# Reading an antibody interface against a DED domain-containing protein

The target is a DED domain-containing protein from Bacilli, and the sequence used here may be just one domain of it.

Target: MANLKRNMIELVTDVKEGELVTKKYLTPPFIPLTVVYTAIDLISEIEKENKASEKDLIDKLIDFVAKDLYKEQFSKDELINGLHAPDAIGVLQAQIMFIAQGQQSDETKKFLEKKN

The site is mostly helical, with a short loop, and mixes hydrophobic side chains with charged and polar ones. The binder is an antibody Fv with heavy and light chains, each numbered sequentially.

Starting design: VH: DVQLQESGPSLVKPSQTLSLTCSVTGDSVQLRSWSWIRKFPGNRLEYMGYVSFLGQTYYNPSLKSRISITRDTSKNQYYLDLNSVTTEDTATYYCANRQLSYWGQGTLVTVSA VL: DIVLTQSPATLSVTPGNSVSLSCRASQSVSKYLHWYQQKSHESPRLLIKYATELVSGIPSRFSGSGSGTDFTLSINSVETEDFGMYFCQQSREFPPTFGGGTKLEIK

Modelled complex:
């Protein structure tokens, strides 16, 4: 089972002298179908909800990515504080697209190519 | 509160592309799903399609080859392109959320030579 | 596509009287049927969702009933501000579809 599909997320851990210090995380090497069902349920919940605040919607994305997809390789706080705010929602949504539809991010493809 | 506003030309010639913008305030285009609807003369309403919060698009099969819905999350806007229009595309066009509980004011687009 | 048939096409009523508007679906839509009001030069306004749920801010004189294929919007003691078009809309299947509307006008 070489080359199972994985996705990557890069989180800022520090800013030193105007430069970003980051850490890269990969999804687990094996992701059971139960995670896909959880993602489908989340998508359905978000699609039906029109009264939740923006914060509540972002929190649902954060919870899924940190707990269900990356299996707490980082905390929710590390995720919240490690994403550049203008990009954060798009990054979280791309993680859901990966698990629900098998779409690897361009950043993941570049990262995995360098690991050969 | 959520407000939606359609903008674009009111007159389009046959065979051209009808292009409309929906500007959203009070909510996030990126975090929700958004629709286009049109109302023909004679009070017939037609659901055209939507773009999901994940950026996926879903179109009425009656329009599938002619319609494109896109978004620009940095401007908090989403767009309708309808290709190859005829006089039968004359209608008032509305943007709305996916649940159709918030609507724009509508914009009349006339297709005439 | 699911066809929604609204009747009557026009309904004339004296303010203060009550009315019922009908929407019939070509196949079951369960409770996924919604009602809108549209006045001249205005956007549709959602009144009732899921057949019976009154939307916040809508006067309690509006109510909805039915499930499956037969649905009713009721207006108890019609007020002058209620005149206009009324549409039903199903969300059971994509694409969502609308009824042809009922015009409520002053008698």
């Amino acid at each position: 089972m070489a080359n199972l599909k994985r996705n990557m997320i890069e989180l800022v851990t520090d800013v030193k002298e105007g430069e970003l210090v980051t850490k890269k995380y990969l999804t687990p090497p094996f992701i059971p179908l139960t995670v896909v069902y959880t993602a489908i349920d989340l998508i359905s919940e978000i699609e039906k909800e029109n009264k939740a605040s923006e914060k509540d919607l972002i929190d649902k994305l954060i919870d899924f990515v940190a707990k269900d997809l990356y299996k707490e390789q980082f905390s929710k706080d590390e995720l919240i504080n490690g994403l550049h705010a203008p990009d954060a929602i798009g990054v979280l949504q791309a993680q859901i697209m990966f698990i629900a539809q098998g779409q690897q991010s361009d950043e993941t493809k570049k990262f995995l190519e360098k690991k050969n | 509160d959520v407000q939606l506003q359609e903008s674009g030309p009111s007159l389009v010639k046959p065979s051209q592309t009808l292009s409309l913008t929906c500007s959203v305030t009070g909510d996030s285009v990126q975090l929700r799903s958004w629709s286009w609807i049109r109302k023909f003369p004679g009070n017939r309403l037609e659901y055209m399609g939507y773009v999901s919060f994940l950026g996926q698009t879903y179109y009425n099969p009656s329009l599938k080859s002619r319609i494109s819905i896109t978004r620009d999350t940095s401007k908090n806007q989403y767009y309708l392109d309808l290709n190859s229009v005829t006089t039968e595309d004359t209608a008032t066009y509305y943007c709305a959320n996916r649940q159709l509980s918030y609507w724009g004011q509508g914009t009349l687009v006339t297709v005439s030579a | 596509d699911i066809v929604l048939t609204q009747s009557p096409a026009t309904l004339s009523v004296t303010p203060g009287n009550s009315v019922s508007l009908s929407c019939r679906a070509s196949q079951s839509v369960s409770k996924y049927l919604h009602w809108y009001q549209q006045k001249s030069h205005e956007s549709p306004r959602l009144l009732i969702k899921y057949a019976t749920e009154l939307v916040s801010g809508i006067p309690s004189r509006f109510s909805g009933s039915g499930s499956g294929t037969d649905f009713t919007l009721s207006i108890n003691s019609v007020e002058t501000e209620d005149f206009g078009m009324y549409f039903c809309q199903q969300s059971r299947e994509f694409p969502p579809t609308f009824g042809g509307g009922t015009k409520l006008e002053i008698k």

Every structure and binding outcome here comes from prediction, and nothing has been measured. Each step edits the template, meaning the best design so far, and is judged against it.

## Heavy CDR-H2 and CDR-H3

Step 1 is heavy L54I. The leucine, in CDR-H2, rests against target I43, Q93, I96 and M97. The model expects binding to fall sharply, and the edit is dropped. No reliable pose emerges, so there are no new contacts to read. Isoleucine is just as hydrophobic but branches nearer the backbone, which suggests that this patch is sensitive to shape.

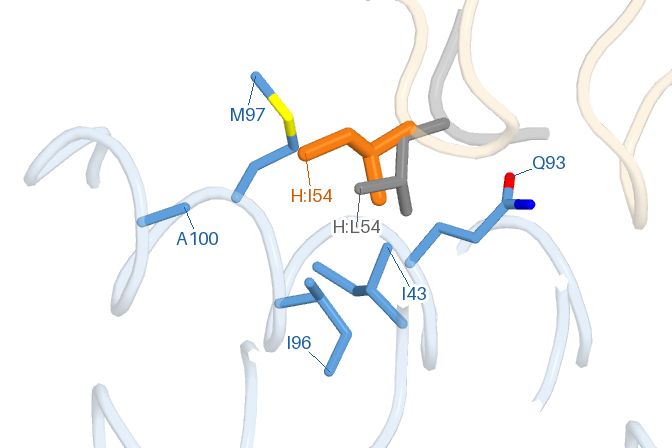
Heavy L54I beside target I43, Q93, I96 and M97, with the old side chain gray, the new one orange and target residues blue. In every panel, a dashed line is a polar contact in that particular model; a bond that most other predictions lack is treated as absent in the text.

Step 2 is heavy L54W + heavy Q99K. Besides that same leucine, it replaces a CDR-H3 glutamine that hydrogen-bonds to the backbone of target E47 and touches target N50. Per the model, the pair probably impairs recognition severely, and neither edit is kept. The complex cannot be placed with confidence. Tryptophan may be too bulky for the leucine's space, but the lysine could also be responsible.

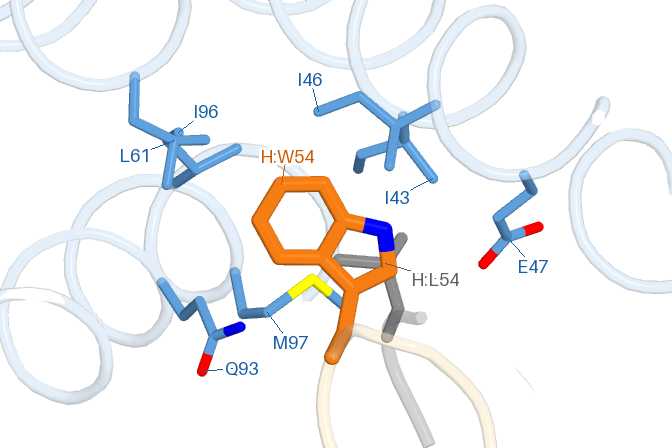
Heavy L54W among target I43, I46, E47, L61, Q93, I96 and M97.

Step 3, heavy Q99H, changes only the glutamine beside target E47 and N50. The predicted verdict for binding is essentially no change, so the template stands. Histidine keeps the hydrogen bond to the E47 backbone and leans on target E49 instead of N50, apparently an even trade.

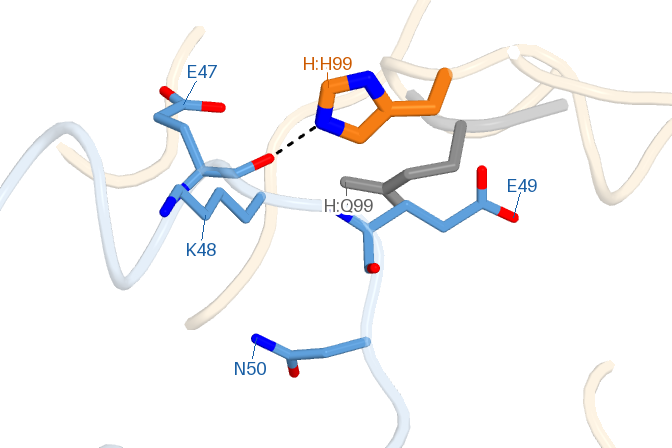
Heavy Q99H alongside target E47, K48, E49 and N50.

## Heavy CDR-H1

Step 4 is heavy S33N, at a serine that hydrogen-bonds to target E47. The predicted interface is likely worse than the template's, and serine stays. The model finds no trustworthy pose. Asparagine can also donate a hydrogen bond, but its larger amide may not fit where the small hydroxyl does.

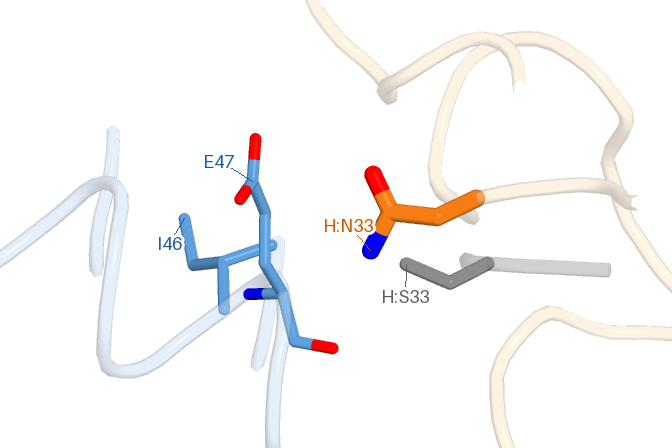
Heavy S33N next to target I46 and E47.

Step 5 is heavy D27H. The aspartate lies close to target E54, putting negative charges side by side. The model expects binding to rise, and D27H enters the template. Histidine only grazes target N50 and E54, so the gain probably comes from relieving repulsion. An edit can help without adding any substantial contact.

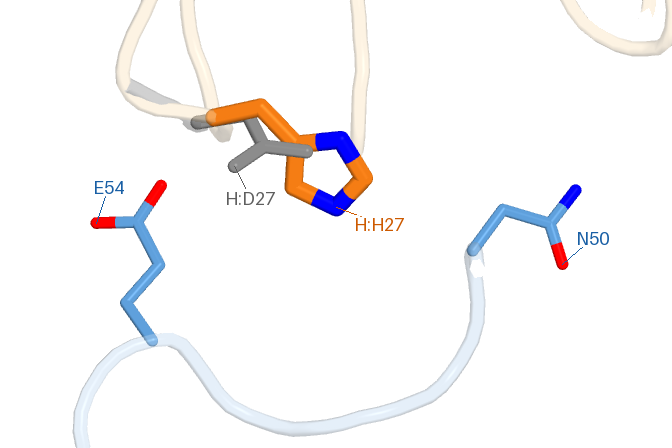
Heavy D27H near target N50 and E54.

Step 6 is heavy S28K. The serine sits against target E54 and hydrogen-bonds to it through the backbone. Per the model, the edit probably impairs recognition, and it is set aside. Yet lysine preserves those contacts, adds a salt bridge to E54 and reaches target I89. The contacts do not explain the loss, though ordering and desolvating a long charged side chain may cost more than the bridge returns.

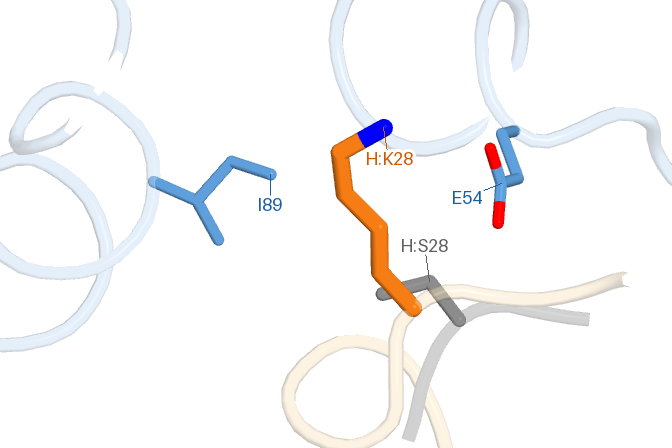
Heavy S28K with target E54 and I89.

## Heavy CDR-H2, CDR-H3 and light CDR-L1

Step 7 is heavy F53I. The CDR-H2 phenylalanine lies across target I43, I46 and E47, while its backbone hydrogen-bonds to target Q93. The predicted verdict is a large impairment, so phenylalanine remains. No dependable pose is found. A smaller, branched side chain presumably cannot cover the surface that the flat ring does.

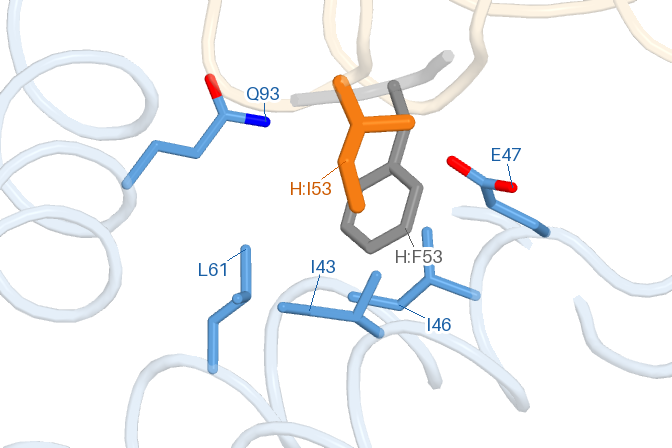
Heavy F53I facing target I43, I46, E47, L61 and Q93.

Step 8 is heavy Q99T + light Y32D. In the current template, the glutamine hydrogen-bonds to the backbone of target E47, and the CDR-L1 tyrosine has no consistent target contact. The predicted interface is likely better than the template's, and both edits are carried forward. Threonine nestles against target K48 and N50 and hydrogen-bonds to N50, while heavy Q56 gains contact with target Q101. The light-chain aspartate makes no lasting contact either. The new hydrogen bond is a plausible contributor, but this step cannot divide the credit between the edits.

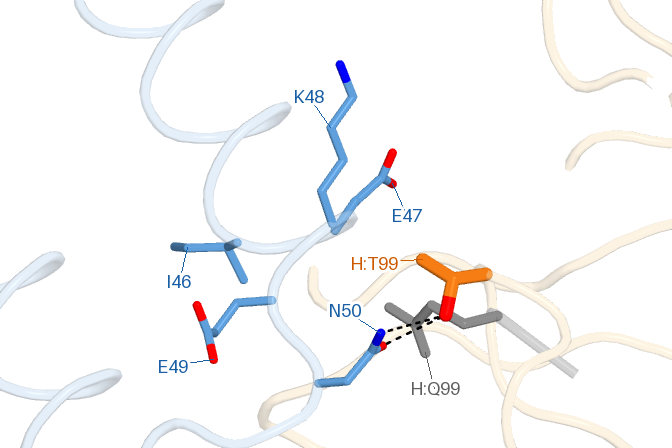
Heavy Q99T beside target I46, E47, K48, E49 and N50.

## Across the heavy-chain loops

Step 9 is heavy L31K, at a CDR-H1 leucine tucked against target E54, I58 and I89. The model expects binding to fall steeply, and leucine is retained. The variant has no convincing pose. Although E54 offers an opposite charge, the neighboring isoleucines probably make this a costly place to bury a lysine.

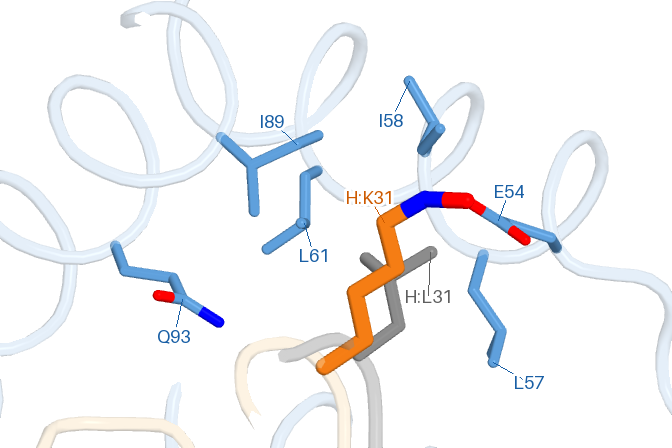
Heavy L31K among target E54, L57, I58, L61, I89 and Q93.

Step 10 is heavy R32P. This CDR-H1 arginine hydrogen-bonds to the backbone of target E49 and A52 and lies against target L57. Per the model, the edit probably does severe damage to recognition, and it is discarded. The binder's position becomes uncertain. Proline has neither arginine's reach nor its hydrogen-bond donors, and its ring may also distort the loop.

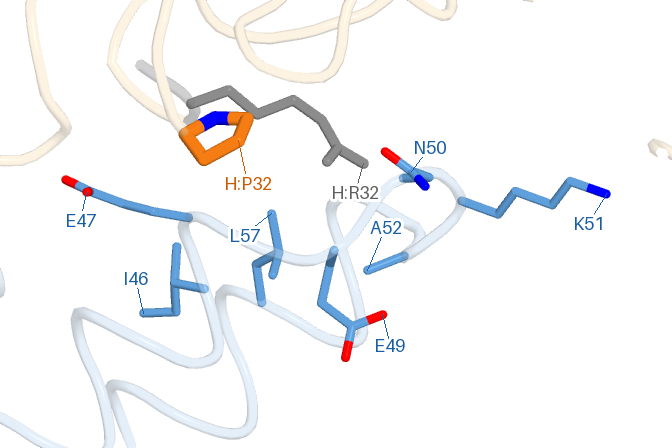
Heavy R32P near target E49, N50, K51, A52 and L57.

Step 11 tries heavy F53I on the updated template. The ring now touches target Q93 as well as I43, I46 and E47, with the backbone bond to Q93 still present. The predicted verdict is again a large impairment, and the template is unchanged. As before, no credible pose results, suggesting that the edits in step 8 have not eased the need for this ring.

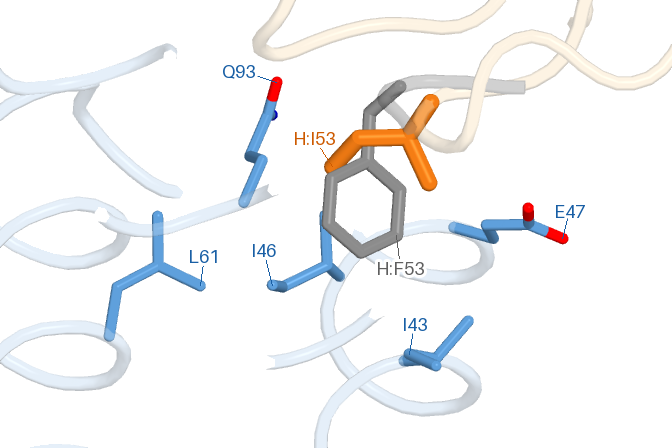
Heavy F53I with target I43, I46, E47, L61 and Q93.

Step 12 is heavy R98F, replacing a CDR-H3 arginine that forms a salt bridge with target E47. The predicted interface is likely better than the template's, and R98F is adopted. Phenylalanine gives up the bridge and presses against E47 instead. Glutamate has a nonpolar stem, and covering it with a ring may be worth more here than pairing charges that water would otherwise solvate.

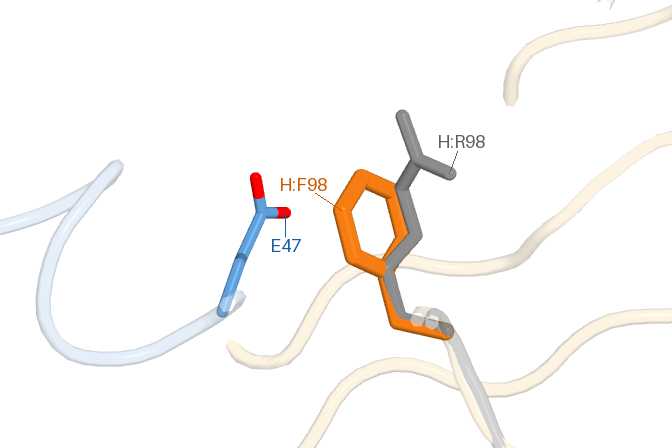
Heavy R98F next to target E47.

Step 13, heavy F53Y, adds a hydroxyl to the ring that contacts target I43, I46, E47 and Q93. The model expects binding to fall a long way, so the edit is not kept. Tyrosine still meets I43, I46 and Q93 and preserves the backbone bond, but it no longer rests on E47. The hydroxyl may be poorly accommodated among hydrophobic neighbors, shifting the ring. Together with F53I, this points to a need for both the shape and the nonpolar tip of phenylalanine.

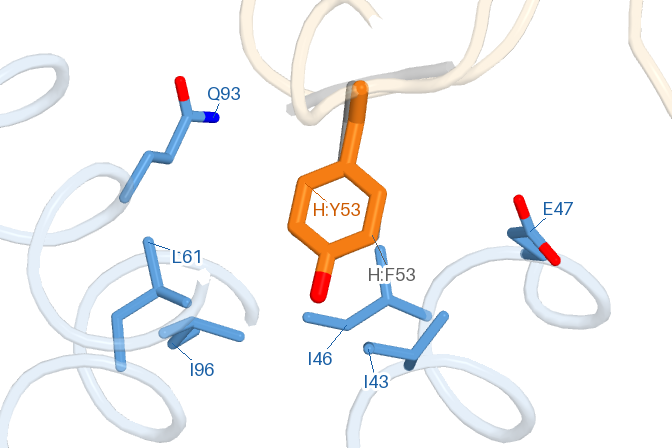
Heavy F53Y amid target I43, I46, E47, L61, Q93 and I96.

Step 14 is heavy G26D, at a CDR-H1 glycine with no persistent target contact. Per the model, the edit probably leaves recognition intact, and the template keeps glycine. Aspartate does not engage the target either. Its charge presumably sits too far away to matter, unlike that of the original heavy D27 next door.

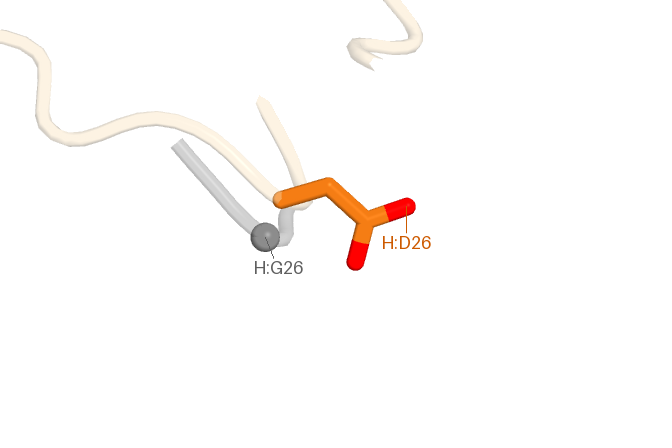
Heavy G26D, with no target residue close enough to be drawn.

Step 15 is heavy S52Y. This CDR-H2 serine only brushes target E47. The predicted verdict is a large impairment, and serine stays. The model cannot settle on a pose. A large ring may crowd E47 or disturb the loop carrying heavy F53 and L54, so a faint contact need not mean spare room.

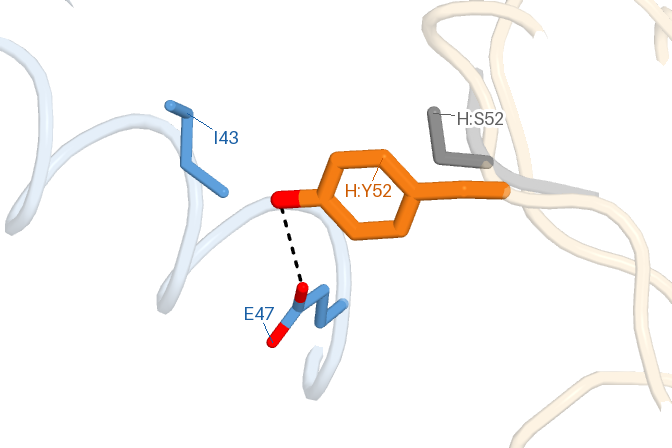
Heavy S52Y near target I43 and E47.

Step 16 is heavy T99L. The threonine lies against target K48 and N50 and hydrogen-bonds to N50. The predicted interface is likely worse than the template's, so threonine is retained. Leucine touches both residues but cannot form the hydrogen bond, and heavy S33 loses its packing against target E47. Since glutamine, histidine and threonine all hydrogen-bond to this stretch of the target, polarity seems useful here.

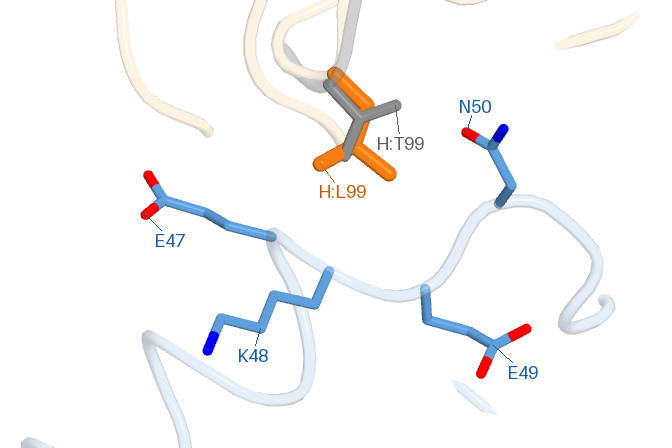
Heavy T99L alongside target E47, K48, E49 and N50.

## Light CDR-L2

Step 17 is light Y50S, at a tyrosine that just skims target K48. The model expects binding to hold, and the template stays as it is. Serine makes no sustained contact, suggesting that the ring contributes little.

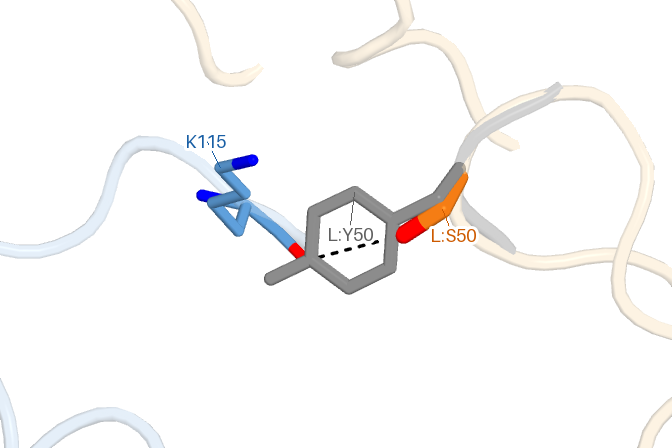
Light Y50S with target K115, shown with the old binder laid onto the new pose.

## The whole interface

The best design is the template from step 12, carrying heavy D27H + heavy R98F + heavy Q99T + light Y32D. It is predicted to bind far better than the starting design, and its modelled interface is confident.

Final design: VH: DVQLQESGPSLVKPSQTLSLTCSVTGHSVQLRSWSWIRKFPGNRLEYMGYVSFLGQTYYNPSLKSRISITRDTSKNQYYLDLNSVTTEDTATYYCANFTLSYWGQGTLVTVSA VL: DIVLTQSPATLSVTPGNSVSLSCRASQSVSKDLHWYQQKSHESPRLLIKYATELVSGIPSRFSGSGSGTDFTLSINSVETEDFGMYFCQQSREFPPTFGGGTKLEIK

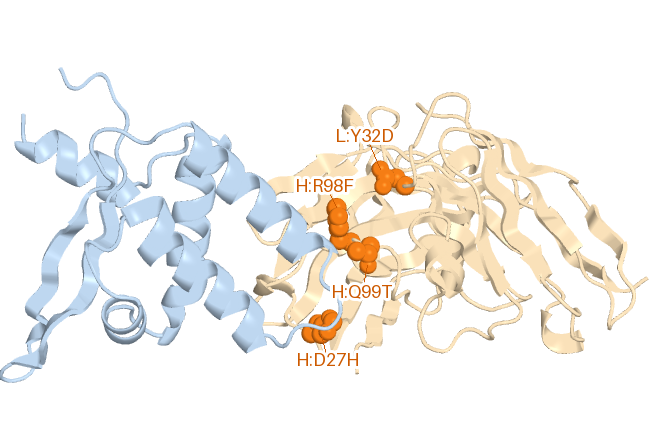
The final complex, with the target pale blue, the binder pale orange and side chains that differ from the start as orange spheres.

The predictions favor an interface carried by the heavy chain, built on closely fitted hydrophobic side chains. These are leucine at heavy 31 against target I58 and I89, phenylalanine at heavy 53 against target I43 and I46, and leucine at heavy 54 against target I43, I96 and M97. Around target E47, they favor phenylalanine over arginine at heavy 98, with small serines at heavy 33 and 52.

Along the target's loop, the predictions favor hydrogen-bonding side chains. Heavy R32 reaches the backbone of target E49 and A52, and heavy T99 bonds to target N50. Heavy N97 and S101 also bond to N50, and heavy Q56 and Y58 to target Q101, though no step tests these positions.

The modelled results argue against a negative charge at heavy 27 beside target E54, and also against lysine at heavy 28 or 31, despite the opposite charge nearby. They disfavor proline at heavy 32, extra bulk at heavy 33 or 52, leucine at heavy 99, and even the conservative swaps tried at heavy 53 and 54. At this site, fit appears to count for more than an added salt bridge.